Biochemist: The target is an AraC family transcriptional regulator from Burkholderia ubonensis.

Target sequence: MIPIPDLQLSRDREFKLSPLLRCRLDELDAQQIDAAPGHVELEVMGIRPDLVMAREAWPHVDPNWEGRVFFTMTADGVMYEFGCLSMPSGMRVPAGKVFSFDPLELHWLRPDPIVSYGWVGLQWDVPREQADIFAEALAAAIGQWNKAGFALPVLGDA

Starting minibinder: MTDKERAKAILQFIRENGLEDYVTILEPLRMEIDGETFAVVAIELQDPEDPDTVLHINGMFRVDSESYEDKTVEELYEENPDAEVSIILRIRR

Here is the predicted structure of the unmutated complex.
């Protein structure tokens, strides 16, 4: 994996889904969903990250993302492990952990069956030809964010 | 409730409420893992109340060596009761 430093995060968020999607996702921990990171200007090289949420991700690929590298940062999630075919033993990905993968390589995100209640991440979708330069830019950005005492904004209103 | 059970309920909810216009079925991808052939099917459901929010339902279905392009997602789920399915929410901001 490209060596990118972890982001130092603090958590205090609320995120709302529409009633249609929420009634199908009710079993996600509402605090995990409500604590989804608010958007701070996390754009790097003109690429703004997607907010990604899941209870788990069974082994899969993300079709139609040929030629991409996903740079992913965990915003929240207890005891989640990420793995892929090139790293099948996996690794722990706690809040602040940054990792990258090929979306067309088989990969997974495994919860602990007792303590995990939902995962929230930020994911930059980067052309493969820019991945090395992006990794350097992301590492520099994270370094600056850590120095500034970065905090994620609240997405929702009370 | 598992993500597989949620995915089936979501697809039924879409059909029952006429929300098919918010659904995009991505082109299937065929892959081989440990000598078995899988069809990777991904469904994008756009939230009708928030166009920046997209739900991805990803399933990997064991298939014969030929494409399952003529099968509906419901047929794939019925033929593969052991299939593993994940729901991944993406919000593009």

Structural biologist: All the structures and outcomes here come from computational prediction, and none is an experimental measurement.

Biochemist: The first trial is Q12E, in the binder's first helix. What happens?

Structural biologist: Predicted affinity stays about the same. The edit turns a neutral amide into a negatively charged carboxylate, but neither side chain has a stable contact with the target, so the charge has no evident partner. Elsewhere, binder L89 loses its contact with target L17, at no apparent cost. The starting design remains the baseline.

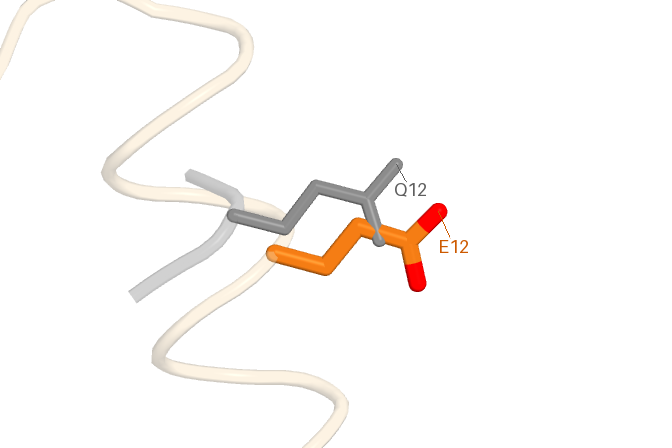
Q12E, with no target residue near enough to draw; close-ups show the old side chain in gray, the new one in orange and any target residues in blue. Only one of the repeated predictions is pictured each time, with dashes for its possible hydrogen bonds; a bond that most other predictions lack is treated as absent in the text.

Biochemist: What about E84P, in the loop before the binder's fifth strand?

Structural biologist: The modelled interaction is essentially unchanged. The glutamate rests against target W58, and so does the proline, while binder L29 picks up a contact with target P63. Both side chains can offer methylene groups to a tryptophan ring, which suggests that this contact has little need of the charge. The edit is not kept.

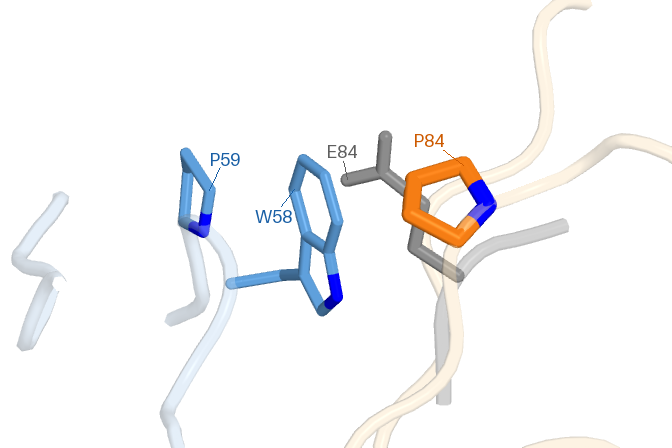
E84P, shown with target W58 and P59.

Biochemist: Back in the first helix, how does R6W fare?

Structural biologist: It makes no real difference to predicted affinity. Binder R6 lies against target E27 and R55, which puts its positive charge close to that of R55. Tryptophan removes that pairing and leans on target R24 and L28 instead. The binder also gains a backbone hydrogen bond from M1 to target R55, and its L29 meets target P63. One set of contacts may simply be replacing another of similar worth. The baseline keeps its arginine.

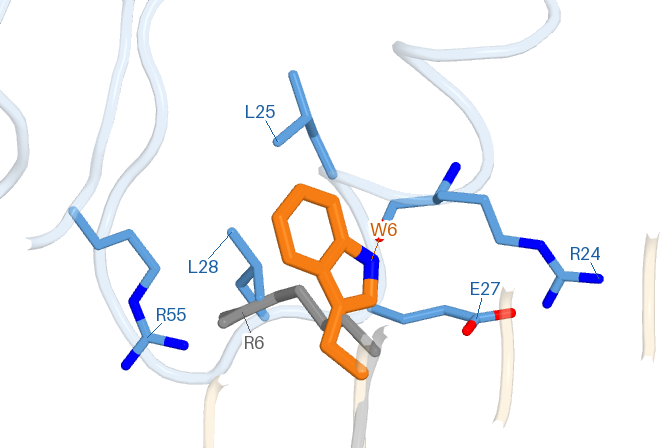
R6W, shown with target R24, L25, E27, L28 and R55.

Biochemist: And M1H, at the binder's N terminus?

Structural biologist: The modelled interaction holds level. Methionine sits against target E27, and histidine keeps that contact while adding a hydrogen bond to it. Binder L29 again touches target P63. A hydrogen bond at a chain end, where motion and water compete with it, may be worth little. This edit is left behind too.

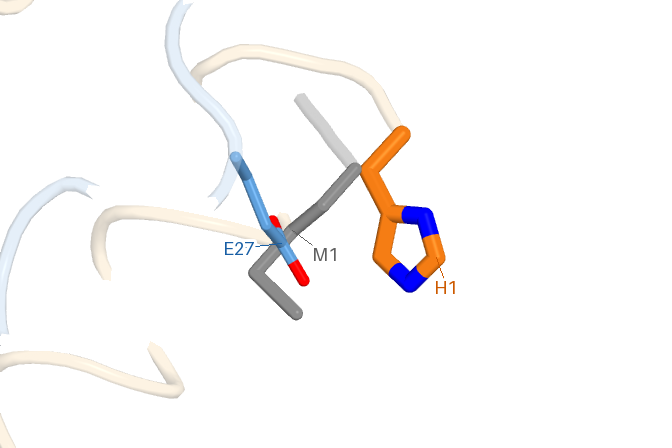
M1H, shown with target E27.

Biochemist: What does I87L do in the fifth strand?

Structural biologist: Predicted affinity increases. The local contacts hardly explain it: isoleucine only grazes target M53, A54 and E56, and leucine grazes those and R55. The clearer change is farther along the strand, where binder R90 now lies against target V52 and hydrogen-bonds to target Q123. Leucine has the same volume as isoleucine but branches farther from the backbone, so it may let the strand settle differently against the target. I87L is carried into the baseline.

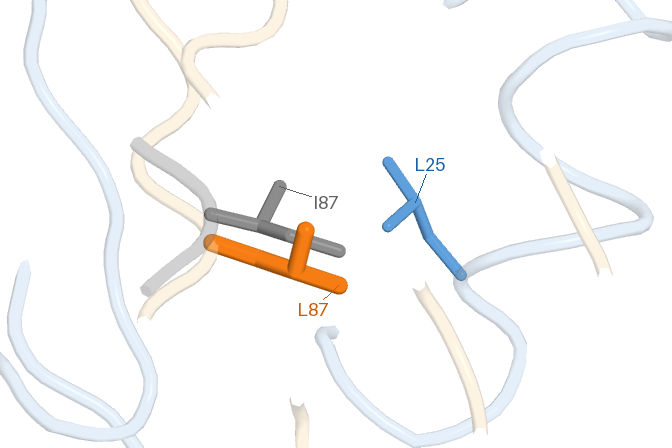
I87L, shown with target L25.

Biochemist: On that baseline, what comes of L89F, two residues along?

Structural biologist: The modelled interaction gets weaker. Binder L89 has both a side-chain contact and a backbone-to-backbone hydrogen bond with target M53, the kind of bond that pairs neighbouring strands. Phenylalanine preserves both and also reaches target L28, but the binder shifts its position on the target. That shift might contribute, though the contacts themselves show no cause for the drop. Leucine stays.

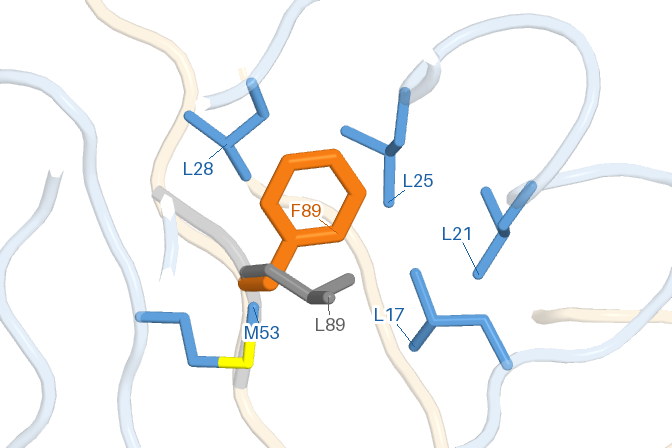
L89F, shown with target L17, L21, L25, L28 and M53.

Biochemist: How about L89W at the same position?

Structural biologist: Predicted affinity is much like the baseline's. Tryptophan also keeps the side-chain contact and backbone bond with target M53, and it also reaches target L28. Since this larger ring is tolerated, bulk alone cannot account for the phenylalanine result. The two rings have the same partners and different outcomes, and in neither case does reaching L28 bring a net gain. The baseline is unchanged.

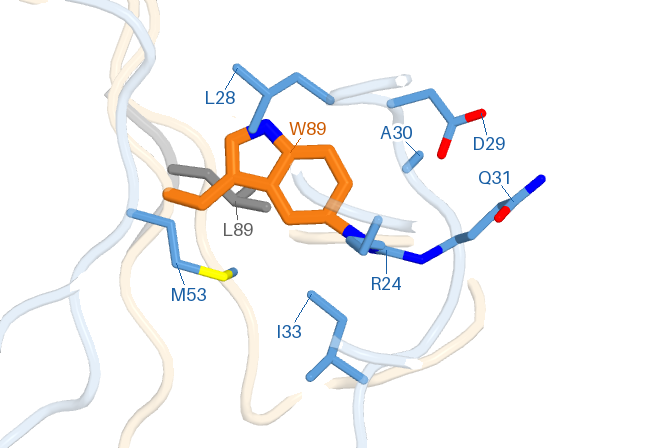
L89W, shown with target R24, L28, D29, A30, Q31, I33 and M53.

Biochemist: What happens with L87F?

Structural biologist: Predicted affinity decreases. Leucine brushes the target from M53 to E56. Phenylalanine brushes target L28, M53, A54 and E56 without making a firm contact, and binder R6 no longer rests on target R55. Leucine thus outperforms both its isomer and an aromatic ring. My inference is that this position is sensitive to shape, perhaps because it affects how the surrounding residues sit. L87 is retained.

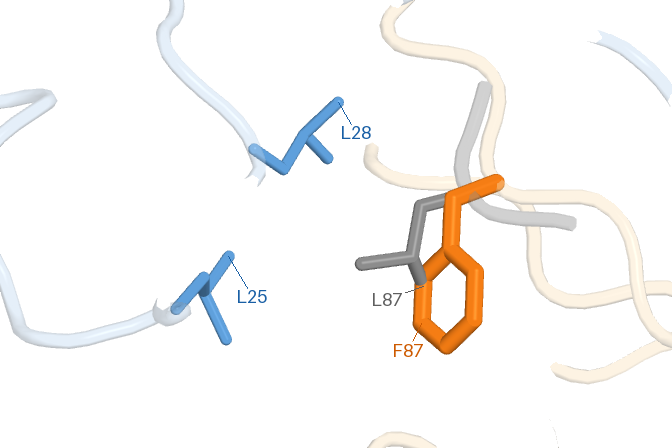
L87F, shown with target L25 and L28.

Biochemist: Its neighbour in the strand is also an isoleucine. What does I88L give?

Structural biologist: There is no appreciable change in the modelled interaction. Isoleucine lightly touches target V52, M53, A54, A57 and H60. Leucine makes firmer contact with V52 and A54, and the binder moves on the target. Those small nonpolar residues suit an aliphatic partner, and apparently either isomer serves. The same substitution can behave quite differently at adjacent strand positions, whose side chains point in opposite directions. I88 stays.

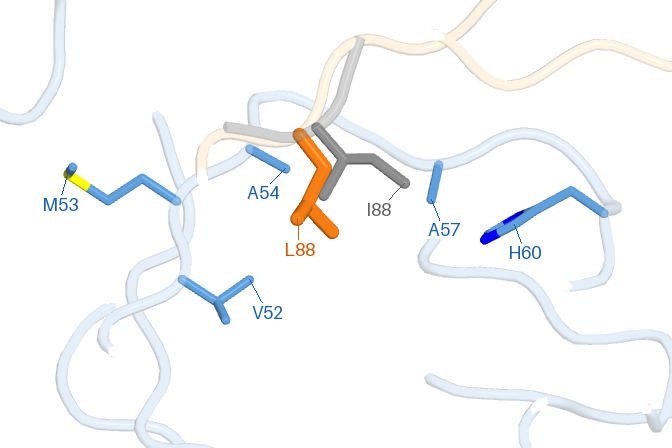
I88L, shown with target V52, M53, A54, A57 and H60.

Biochemist: Returning to the loop before that strand, what about E84N?

Structural biologist: Predicted affinity barely moves. Asparagine lies against target W58 as glutamate does, and binder I88 gains a contact with target H60. Acid, amide and proline all maintain the contact with W58, so this position seems undemanding about chemistry. The baseline keeps E84.

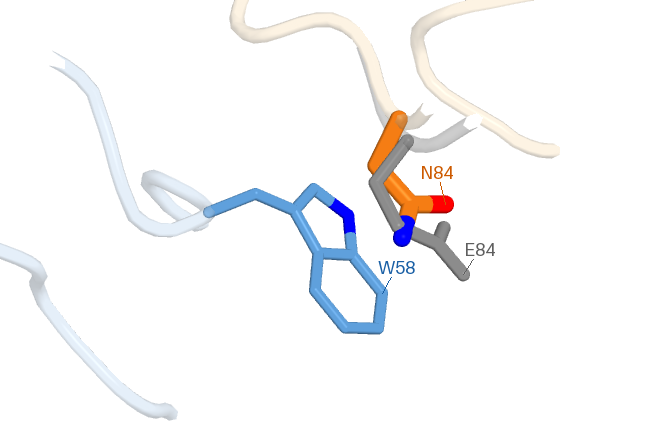
E84N, shown with target W58.

Biochemist: How does F61L, in the binder's fourth strand, turn out?

Structural biologist: The modelled interaction gets stronger. Neither phenylalanine nor leucine has a lasting contact with the target, so the effect appears indirect. The binder repositions, and its I88 comes to rest against target H60. That contact also appears with E84N, without benefit, so it is not a sufficient explanation. A smaller side chain might alter the binder's own packing and hence the face it presents, but that is conjecture. F61L joins I87L in the baseline.

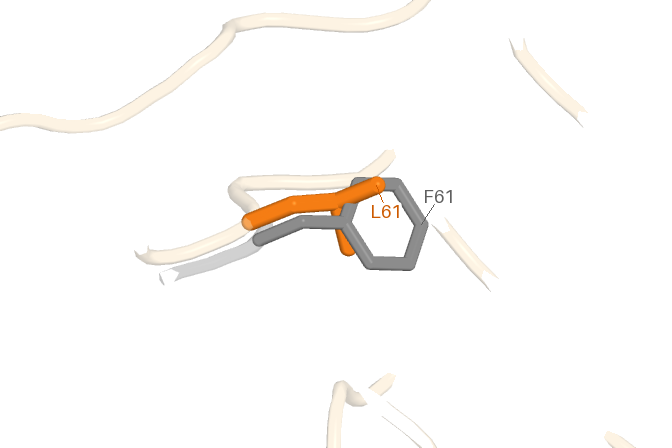
F61L, with no target residue close enough to be drawn.

Biochemist: And R62P, right beside it?

Structural biologist: It leaves predicted affinity about where it is. Neither the arginine nor the proline engages the target consistently. Proline removes a backbone NH and often disrupts a strand, so an unchanged interface prediction should not be taken as assurance about folding stability. The edit is not adopted.

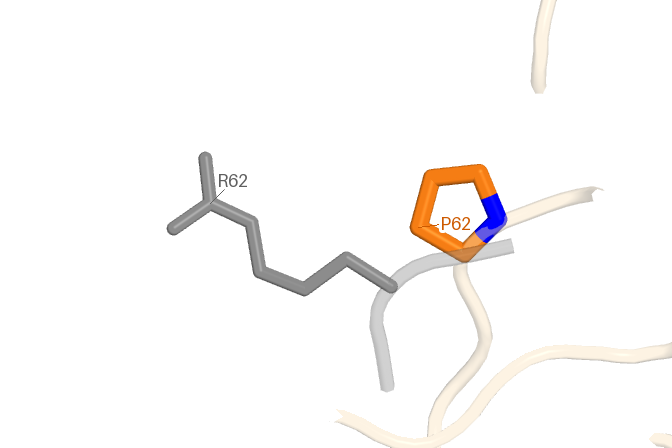
R62P, with no target residue within drawing range.

Biochemist: What does Q12E do on the present baseline?

Structural biologist: Once again the modelled interaction is about as strong as without it, and neither side chain has a regular target partner. Some contacts appear elsewhere: binder L19 meets target L20, binder L45 meets target L21, and binder D47 hydrogen-bonds to the backbone of target S18. They bring no net benefit, which shows that additional contacts need not mean higher predicted affinity. Q12 stays.

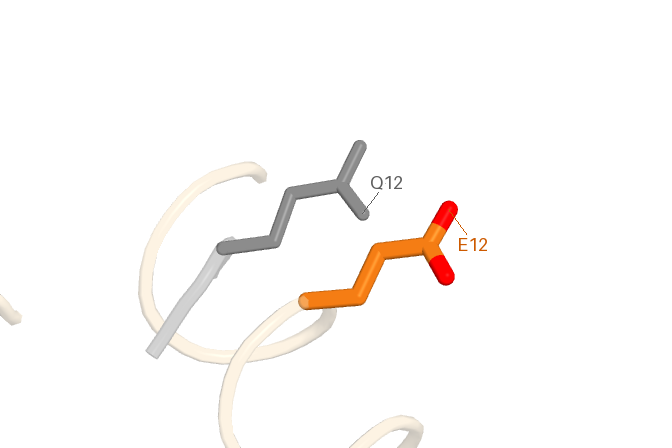
Q12E on the updated baseline, with no target residue nearby to draw.

Biochemist: What is the result of N58D, in the fourth strand?

Structural biologist: Predicted affinity decreases sharply. In the baseline, binder N58 hydrogen-bonds to target D62, a natural pairing of an amide donor with an acidic acceptor. Aspartate is nearly the same shape, but it lacks the donor and places a negative charge beside that of D62. It rests against target H60, and the hydrogen bond from binder R90 to target Q123 is lost as well. Exchanging a hydrogen bond for repulsion is the likely cause of so large a drop. The baseline keeps N58.

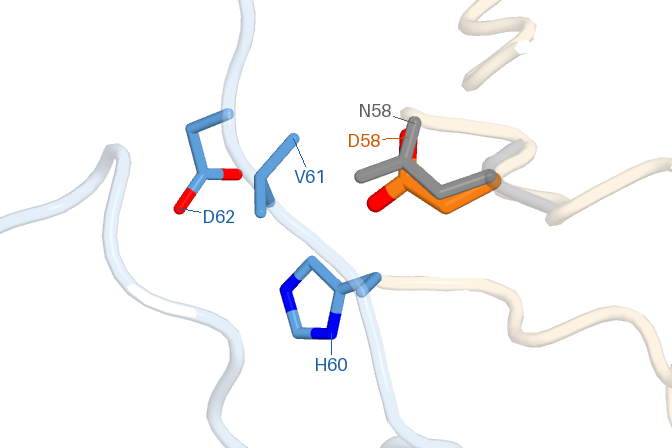
N58D, shown with target H60, V61 and D62.

Biochemist: What about L89V?

Structural biologist: The modelled interaction is comparable to the baseline's. Valine, though shorter, keeps the side-chain contact and the backbone bond with target M53. Valine, leucine and tryptophan therefore perform alike, and only phenylalanine falls behind, so there is no trend with size. The constant feature is the backbone pairing, which all of them provide. L89 remains.

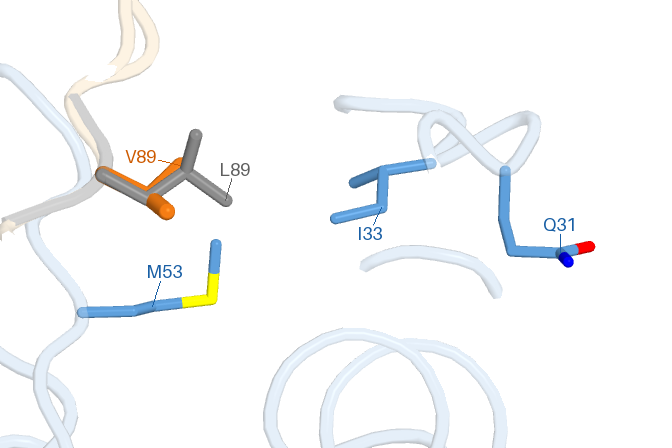
L89V, shown with target Q31, I33 and M53.

Biochemist: In the binder's second strand, how does M31L do?

Structural biologist: The modelled interaction weakens. Methionine sits firmly against target V61, whereas leucine only just reaches it, and the hydrogen bond between binder R90 and target Q123 disappears. Both side chains are hydrophobic, so the difference probably lies in the reach and flexibility of the unbranched methionine. M31 is kept.

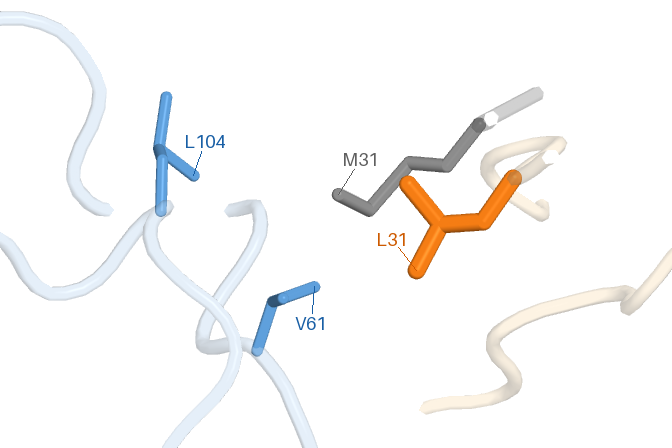
M31L, shown with target V61 and L104.

Biochemist: And D47H, in the loop after the third strand?

Structural biologist: Predicted affinity is effectively the same. Binder D47 hydrogen-bonds to target S18 and touches target L21 in the starting design, but it has no persistent contact in this baseline, and neither does histidine. There seems to be little for the edit to disturb or improve, and it is not carried forward.

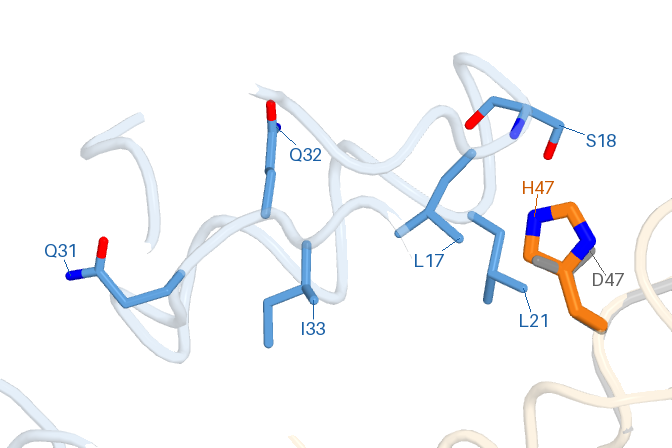
D47H, shown with target L17, S18, L21, Q31, Q32 and I33.

Biochemist: Which design comes out best overall?

Structural biologist: The one carrying I87L and F61L. Its predicted affinity is far higher than the starting design's, and its interface is modelled with confidence.

Final sequence: MTDKERAKAILQFIRENGLEDYVTILEPLRMEIDGETFAVVAIELQDPEDPDTVLHINGMLRVDSESYEDKTVEELYEENPDAEVSLILRIRR

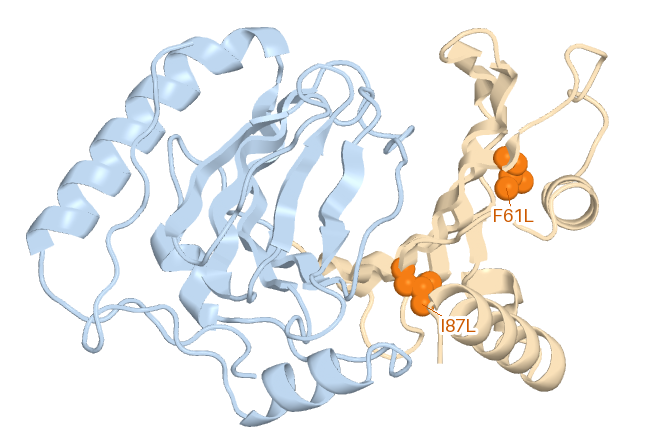
The whole final complex, with the target in pale blue, the binder in pale orange and the side chains that differ from the start as orange spheres.

Biochemist: So what does this target want from a binder?

Structural biologist: The predictions favor a strand that pairs with the target's own, with binder L89 and I91 making backbone hydrogen bonds to target M53 and L51 and laying nonpolar side chains against them. Between them, binder R90 lies across target D50, V52 and W65 and hydrogen-bonds to Q123. That bond arrives with one improvement and vanishes in some of the setbacks, although no edit tests R90 directly.

They also favor covering the target loop from W58 to W65. A neutral hydrogen-bond donor, binder N58, suits target D62, and the long, flexible binder M31 suits target V61. In supporting contacts, binder V40 also meets V61, A42 meets P63, H56 meets W65, and M60 meets H60 and L106, while binder E44 and S86 hydrogen-bond to target N64 and the W58 backbone. Leucine is preferred at binder positions 61 and 87, apparently for indirect reasons, and position 84 is permissive.

Above all, the predictions argue against a negative charge at binder position 58, beside target D62. They also disfavor leucine in place of binder M31 and phenylalanine at binder positions 61, 87 and 89.